This site on a PE family protein from Nocardia poses a problem of mixed chemistry. Its helices present aliphatic and aromatic side chains interspersed with charged ones, and the flanking loops expose backbone groups. A binder has to cover the greasy patches without stranding the polar atoms between them.

Target sequence: MGIPQIDFGNAEIKALNEAVANGSFSITAEAAHEAKHQYDVMLTEIARVRQQVNRATHVTGFGGFQSAQELQAGFANKATDGVAVVDQLSDAVRQVQIAYLRAGKQFEEADQVNADRLRRLANTTQDNGDAS

The starting design is an 87-residue minibinder, two helices joined by a loop.

Starting sequence: MSEEEKELEKVEEILYEVFEAFEKLVENILKRHIKLIIRLAEKSNTSNPTLIIEIGIKIIYQLLGGFLKSMFEILIEIFEEVEEALE

Computed backbone of the complex, before any changes:
């Protein structure tokens, strides 16, 4: 099941990164850590929503007649799409977090966040259907 | 109540819980991002404060807009599938 790549502000994030790289945008280390903290809180809240949506992918207890089973399957498929949307939102938030860290010259921390972000992206695209 | 009405009620309960979670998320993101933009503008001493505010507002607008659009499209598809299942 594929949902399109959602534009969560790719041009705006790119503009922020370019402004950081060329020196026209900078902030203090304290401000960068405050921004990181606020985005960490947002990521925790997004994870809670992800859990709620993910529960919908496992809904059970529908009746045994044909239309009920079709409804259950269709609902689960769309809930899976919802999880993918939430995951893309989380990735966009991490990209913004990285930009603010770099704006505050927190390059090692930004690199750590980016490594985690890329690891998460790789995990969401891997086929993990092998039960063996 | 009929079996179909029971199943519709189950779907409605799950959708309500998910929608409530989405509503809370949007509210929290908006509140936190507005406070962050204000604090960054107040603490900036080496960058253009107008640029900080402009970029921050555009980022939150795109984050929330993209999220709401995508989730609304999914909800429409769910309602279409419910109608098809009840034919």
């Amino acid at each position: 099941m594929g949902i399109p790549q959602i534009d969560f502000g790719n041009a705006e994030i790119k503009a922020l990164n370019e402004a950081v790289a060329n020196g026209s945008f900078s902030i203090t280390a304290e401000a960068a850590h405050e921004a990181k903290h606020q985005y960490d809180v947002m990521l925790t809240e997004i994870a809670r929503v992800r859990q709620q949506v993910n529960r919908a992918t496992h809904v059970t207890g529908f009746g045994g007649f044909q239309s009920a089973q079709e409804l259950q399957a269709g609902f689960a498929n769309k809930a899976t799409d919802g999880v993918a949307v939430v995951d893309q939102l989380s990735d966009a938030v991490r990209q913004v977090q990285i930009a603010y860290l770099r704006a505050g010259k927190q390059f090692e921390e930004a690199d750590q966040v980016n490594a985690d972000r890329l690891r998460r992206l790789a995990n969401t695209t891997q086929d993990n259907g092998d039960a063996s | 109540m009929s079996e179909e009405e029971k199943e519709l009620e189950k779907v409605e309960e799950i959708l309500y819980e998910v929608f409530e979670a989405f509503e809370k998320l949007v509210e929290n993101i908006l509140k936190r991002h507005i406070k962050l933009i204000i604090r960054l503008a107040e603490k900036s001493n080496t960058s253009n404060p107008t640029l900080i505010i402009e970029i921050g507002i555009k980022i939150i607008y795109q984050l929330l807009g993209g999220f709401l659009k995508s989730m609304f499209e999914i909800l429409i598809e769910i309602f279409e599938e419910v109608e098809e299942a009840l034919e």

All structures and binding effects here are computed from modelled interfaces, and none is measured. Each round makes substitutions in the best binder so far, called the incumbent.

Round 1 introduces V18A, L25Y and L40F, and the predicted interaction is severely undermined. In the incumbent, Val18 touches target Val53, Leu25 lies against target Glu45, Ile46 and Val49, and Leu40 meets target Ala31 and Tyr100. The variant finds no reliable pose. Shrinking one side chain while enlarging the others may spoil the fit.

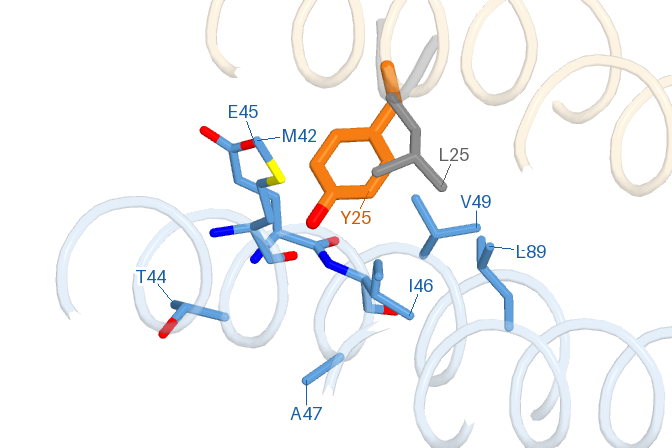
L25Y, overlaid on the earlier design's pose near target Glu45, Ile46 and Val49, with the old side chain gray, the new one orange and target residues blue. Dashes in these pictures mark polar contacts in a single prediction; the text goes by what most predictions agree on, which may be fewer bonds.

Round 2 tries I14L, F67R and V82K, and predicted engagement falls, again without a dependable pose. Binder Ile14 had contacted target Ala56, Val59 and Phe75, Phe67 target Val85 and Leu89, and Val82 target Leu71. Placing charges against hydrocarbon is a plausible cost, though no substitution is isolated.

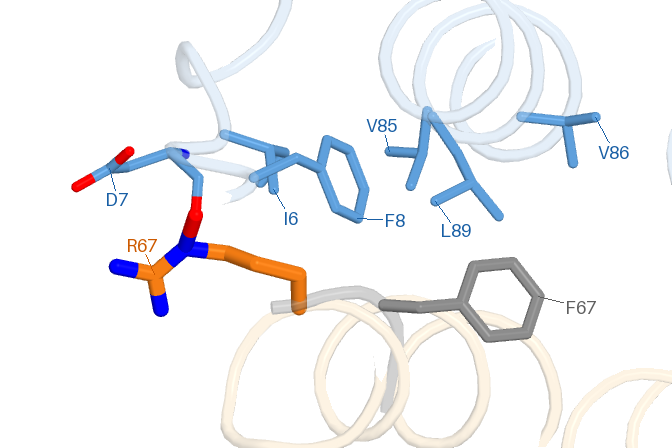
F67R near target Phe8, Val85 and Leu89.

In round 3, A85N leaves predicted binding neither stronger nor weaker. Asparagine touches target Leu71 as alanine did, suggesting that this helix end tolerates a small polar group. The starting design remains the incumbent.

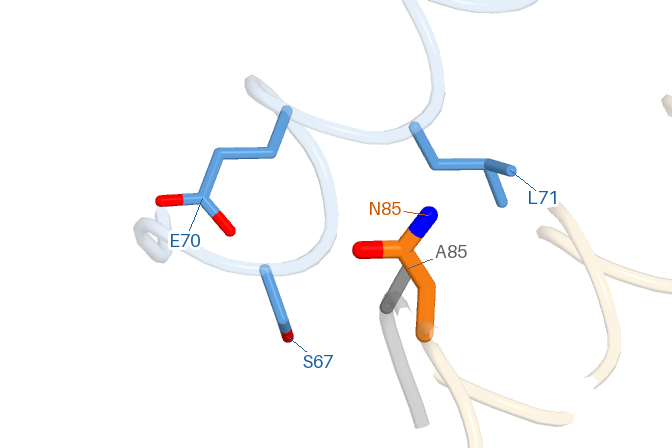
A85N beside target Ser67, Glu70 and Leu71.

With E7M, R39Q and S70L in round 4, the modelled interaction suffers and the pose becomes uncertain. Methionine cannot reproduce binder Glu7's side-chain hydrogen bond to the backbone of target Gly63, and glutamine lacks the charge for Arg39's salt bridge with target Glu34. Leucine adds bulk where Ser70 met target Val85. Their separate effects are unresolved.

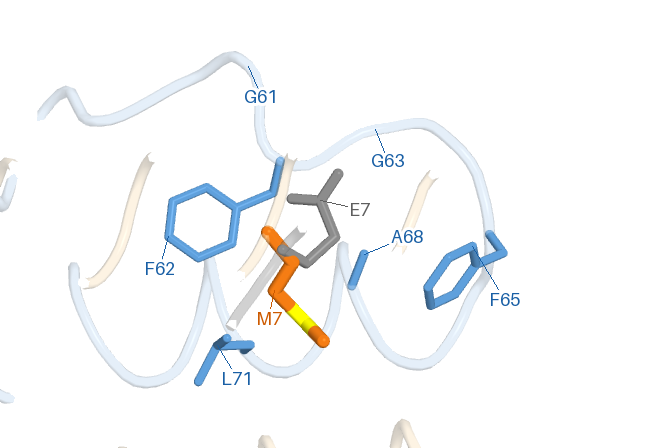
E7M near target Phe62, Gly63 and Phe65.

Round 5 combines L15Q, R39M and V82L, and predicted engagement is comparable to the incumbent's, which stays. Binder Met39 trades the salt bridge for packing against target Ala31 and Glu34. Gln15 lets go of target Phe75 and Leu82 of target Leu71, which binder Leu8 now reaches. The salt bridge appears dispensable in this combination.

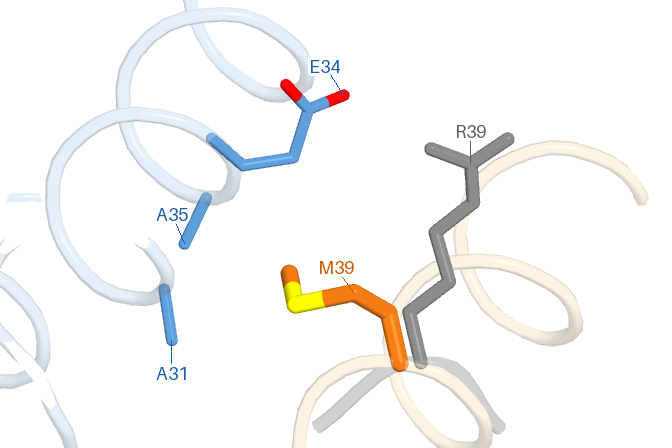
R39M with target Ala31, Glu34 and Ala35.

In round 6, I55L makes predicted binding much stronger. Isoleucine touched target Leu16, whereas leucine reaches Ala15 as well. Branching one carbon farther from the backbone probably suits this patch, and leucine also favors helix formation. Binder Asn45 gains a backbone hydrogen bond with target Thr28. This variant becomes the incumbent.

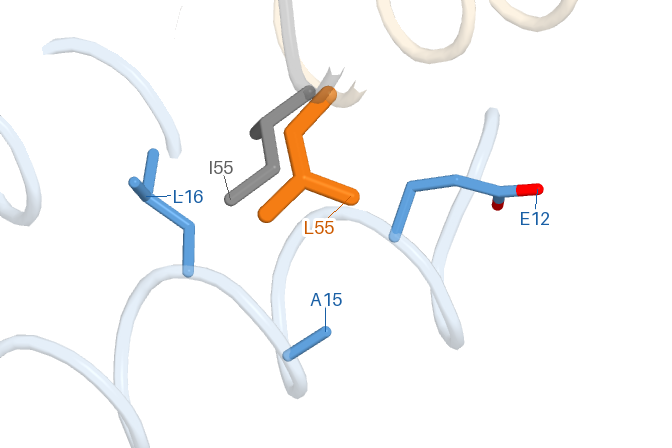
I55L beside target Glu12, Ala15 and Leu16.

Round 7 makes F67L, and the computed interaction is badly undermined. The binder's ring spanned target Val85 and Leu89, but leucine reaches only Leu89, and binder Ile29 loses target Ile46. Reduced coverage may matter in this particular background.

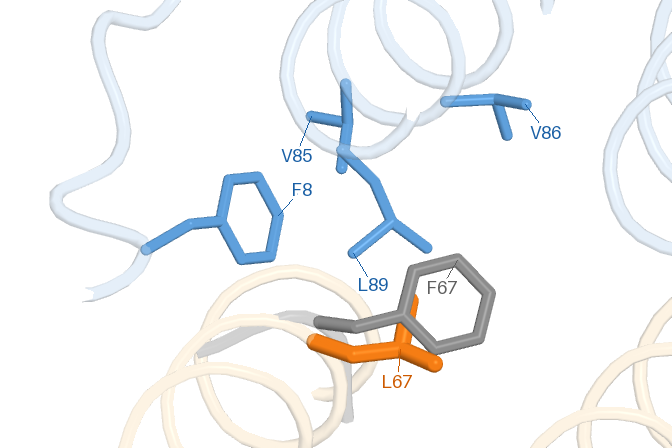
F67L near target Val85 and Leu89.

Round 8 brings V11I, L25F and T46V, with reduced predicted engagement. Binder Ile11 adds target Leu71 to its neighbors, and Phe25 adds target Leu89. Binder Val46 rests on target Phe25 and Ile27 but lacks the hydroxyl that bonded threonine to the backbone of target Ser26. The extra packing may not repay that loss, or may crowd the interface.

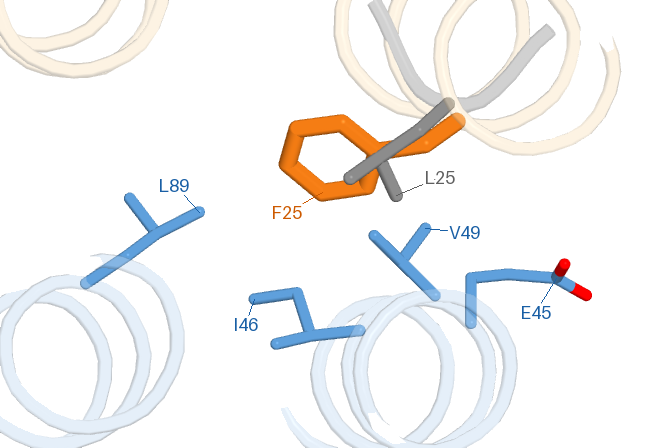
L25F among target Glu45, Ile46, Val49 and Leu89.

In round 9, I78T leaves predicted affinity about level, and the incumbent stands. Threonine keeps target Phe75 while giving up target Lys78, so a smaller branched side chain seems sufficient here.

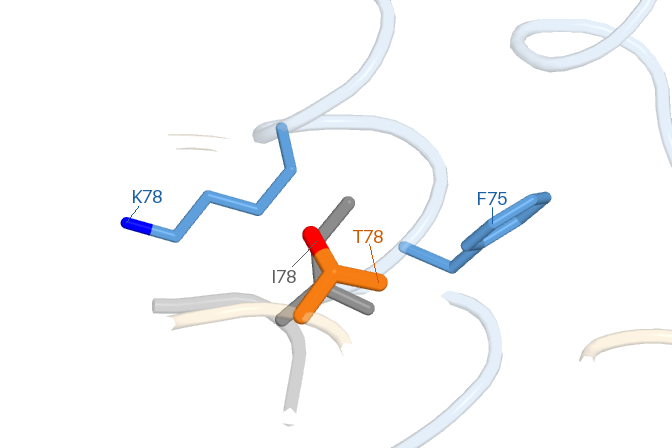
I78T beside target Phe75 and Lys78.

Due to K58H in round 10, the modelled interaction is sharply weakened. Both side chains touch target Glu12, so the contacts do not explain the drop. Histidine is shorter and mostly neutral, and may complement the carboxylate less well than lysine.

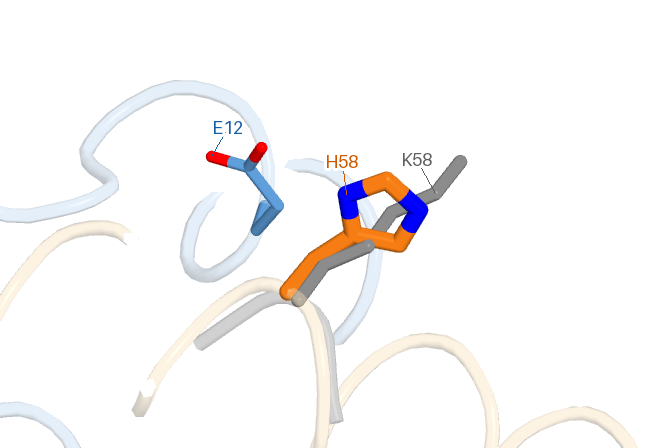
K58H next to target Glu12.

Round 11 introduces I76D, I78V and A85F, and predicted engagement improves. Binder position 76 makes no lasting target contact before or after, and Val78 retains target Phe75 and Lys78. Where alanine only grazed the surface, Phe85 covers target Ser67, Ala68 and Leu71. The ring is a plausible contributor, but is not tested alone. All three substitutions carry forward.

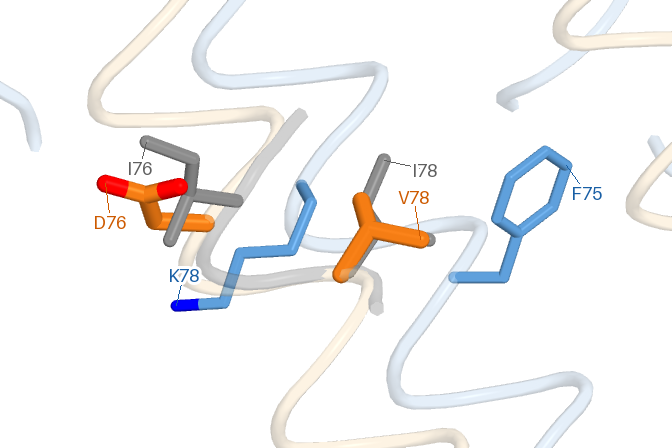
I78V and I76D, shown with target Phe75 and Lys78.

In round 12, I29A, F67L and E77F make predicted binding weaker. Binder Ala29 keeps target Met42 but loses Ile46, and Leu67 again misses target Val85. Phe77 lies against target Gly74 and Lys78, removing both glutamate's salt bridge to Lys78 and its unfavorable proximity to target Asp81. Any of these losses could contribute.

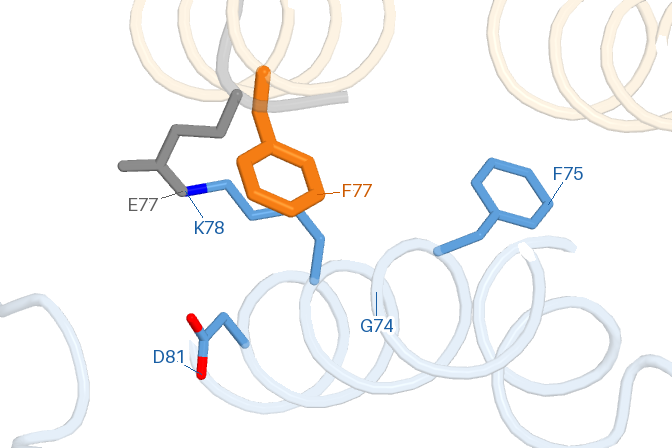
E77F near target Gly74, Lys78 and Asp81.

Round 13 tests K58A, and the computed interaction is undermined. Alanine scarcely reaches target Glu12, and binder Asn48 loses its hydrogen bond to the backbone of target Ser24. Together with the histidine result, this suggests a preference for a long, positive side chain.

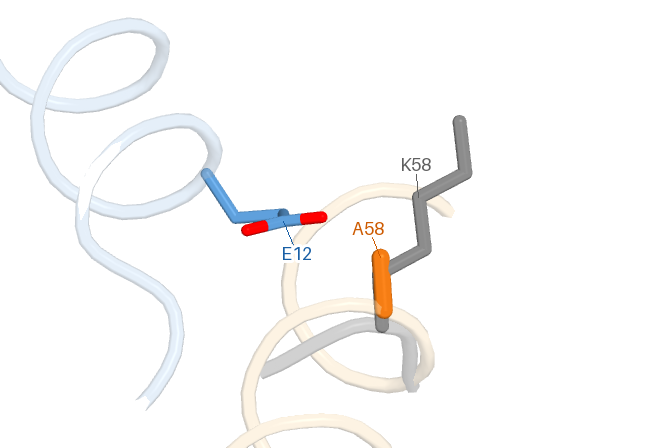
K58A next to target Glu12.

With L51Q in round 14, predicted engagement declines. Leucine rested against target Phe25, whereas glutamine finds no stable partner. An amide probably prefers water to this aromatic surface.

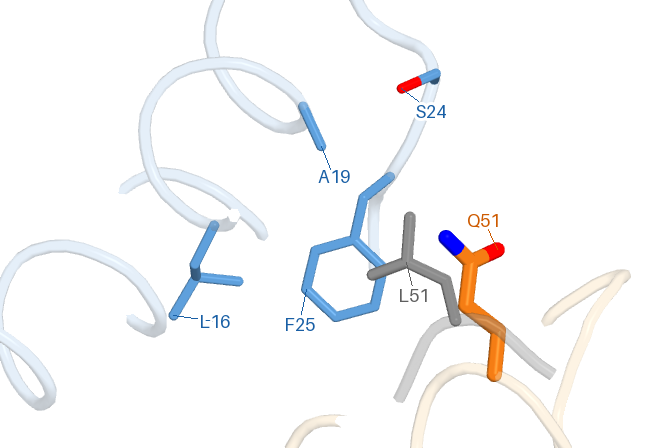
L51Q near target Leu16, Ala19 and Phe25.

In round 15, E4K, E7I and F67L make predicted binding stronger. Binder position 4 stays clear of the target. Ile7 keeps target Phe62 but gives up Ala68 and the Gly63 hydrogen bond, while binder Lys10 gains one to the backbone of target Thr60. Leu67 still touches only target Leu89. The contacts do not readily explain the gain, although removing two glutamates may ease repulsion from acidic target residues. Given its earlier cost, F67L is either offset here or dependent on context. All three enter the incumbent.

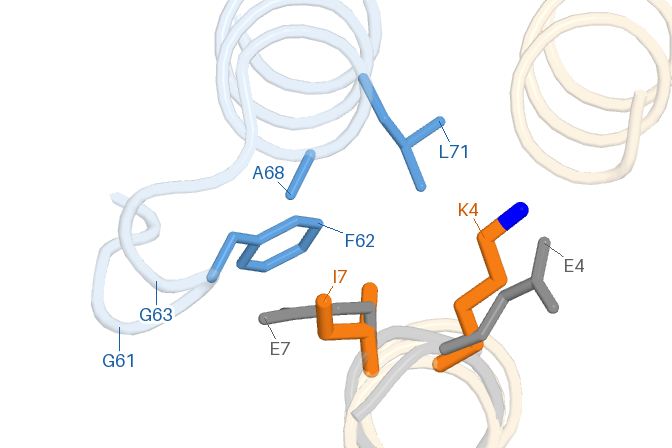
E7I and E4K, shown with target Phe62, Gly63 and Ala68.

Round 16 applies I7P, S44T and E77P, and the predicted interaction is heavily undermined. Binder Pro7 still touches target Phe62, Thr44 loses serine's glancing contact with target Thr28, and Pro77 forfeits the salt bridge to target Lys78. Binder Thr46 also loses its bond to target Ser26. Proline lacks a backbone NH, so distortion of the helices is a likely factor.

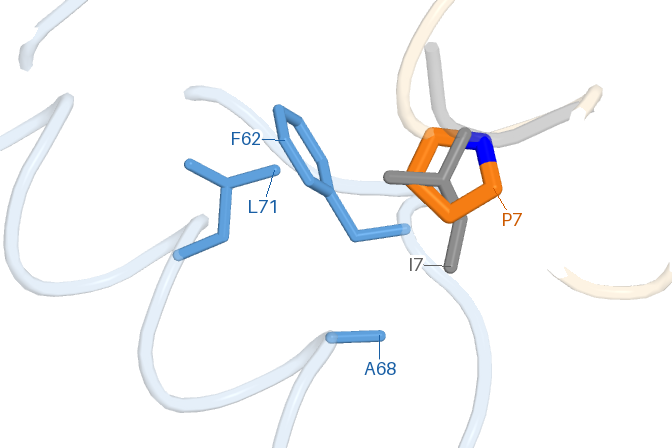
I7P near target Phe62, Ala68 and Leu71.

The best design overall comes from round 15 and carries E4K, E7I, I55L, F67L, I76D, I78V and A85F. It has a confidently modelled interface and far better predicted binding than the start.

Final sequence: MSEKEKILEKVEEILYEVFEAFEKLVENILKRHIKLIIRLAEKSNTSNPTLIIELGIKIIYQLLGGLLKSMFEILDEVFEEVEEFLE

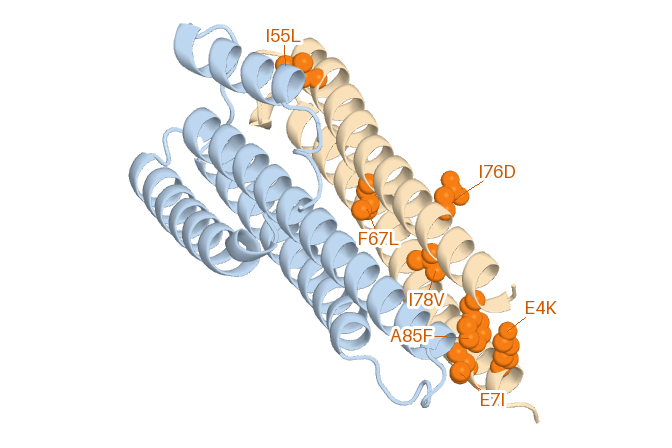
The final complex, with the target pale blue, the binder pale orange and side chains that differ from the start as orange spheres.

The predictions favor a long, mostly nonpolar interface with well-placed polar partners. Single substitutions give the firmest guidance: leucine at binder position 55 against target Ala15 and Leu16, a hydrophobic residue at 51 against target Phe25, and lysine at 58 beside target Glu12. Position 78 can be small and branched. Evidence from combinations supports phenylalanine at 85 and isoleucine at 7. Position 67 is best kept hydrophobic, with leucine succeeding only alongside E4K and E7I.

In the final model, binder Val11, Ile14 and Leu15 gather around target Phe75, while Leu25, Leu36, Leu40 and Leu63 extend the nonpolar seam. Binder Arg32 and His33 hydrogen-bond to target Gln38 and Tyr39, Glu77 pairs with target Lys78, and binder loop residues 45 to 48 bond to target Ser24, Ser26 and Thr28. The predictions argue against shortening Lys58 or making position 51 polar. More tentatively, they disfavor helical prolines, charges against nonpolar patches, aromatic rings at position 25 and removal of the Thr46 hydroxyl.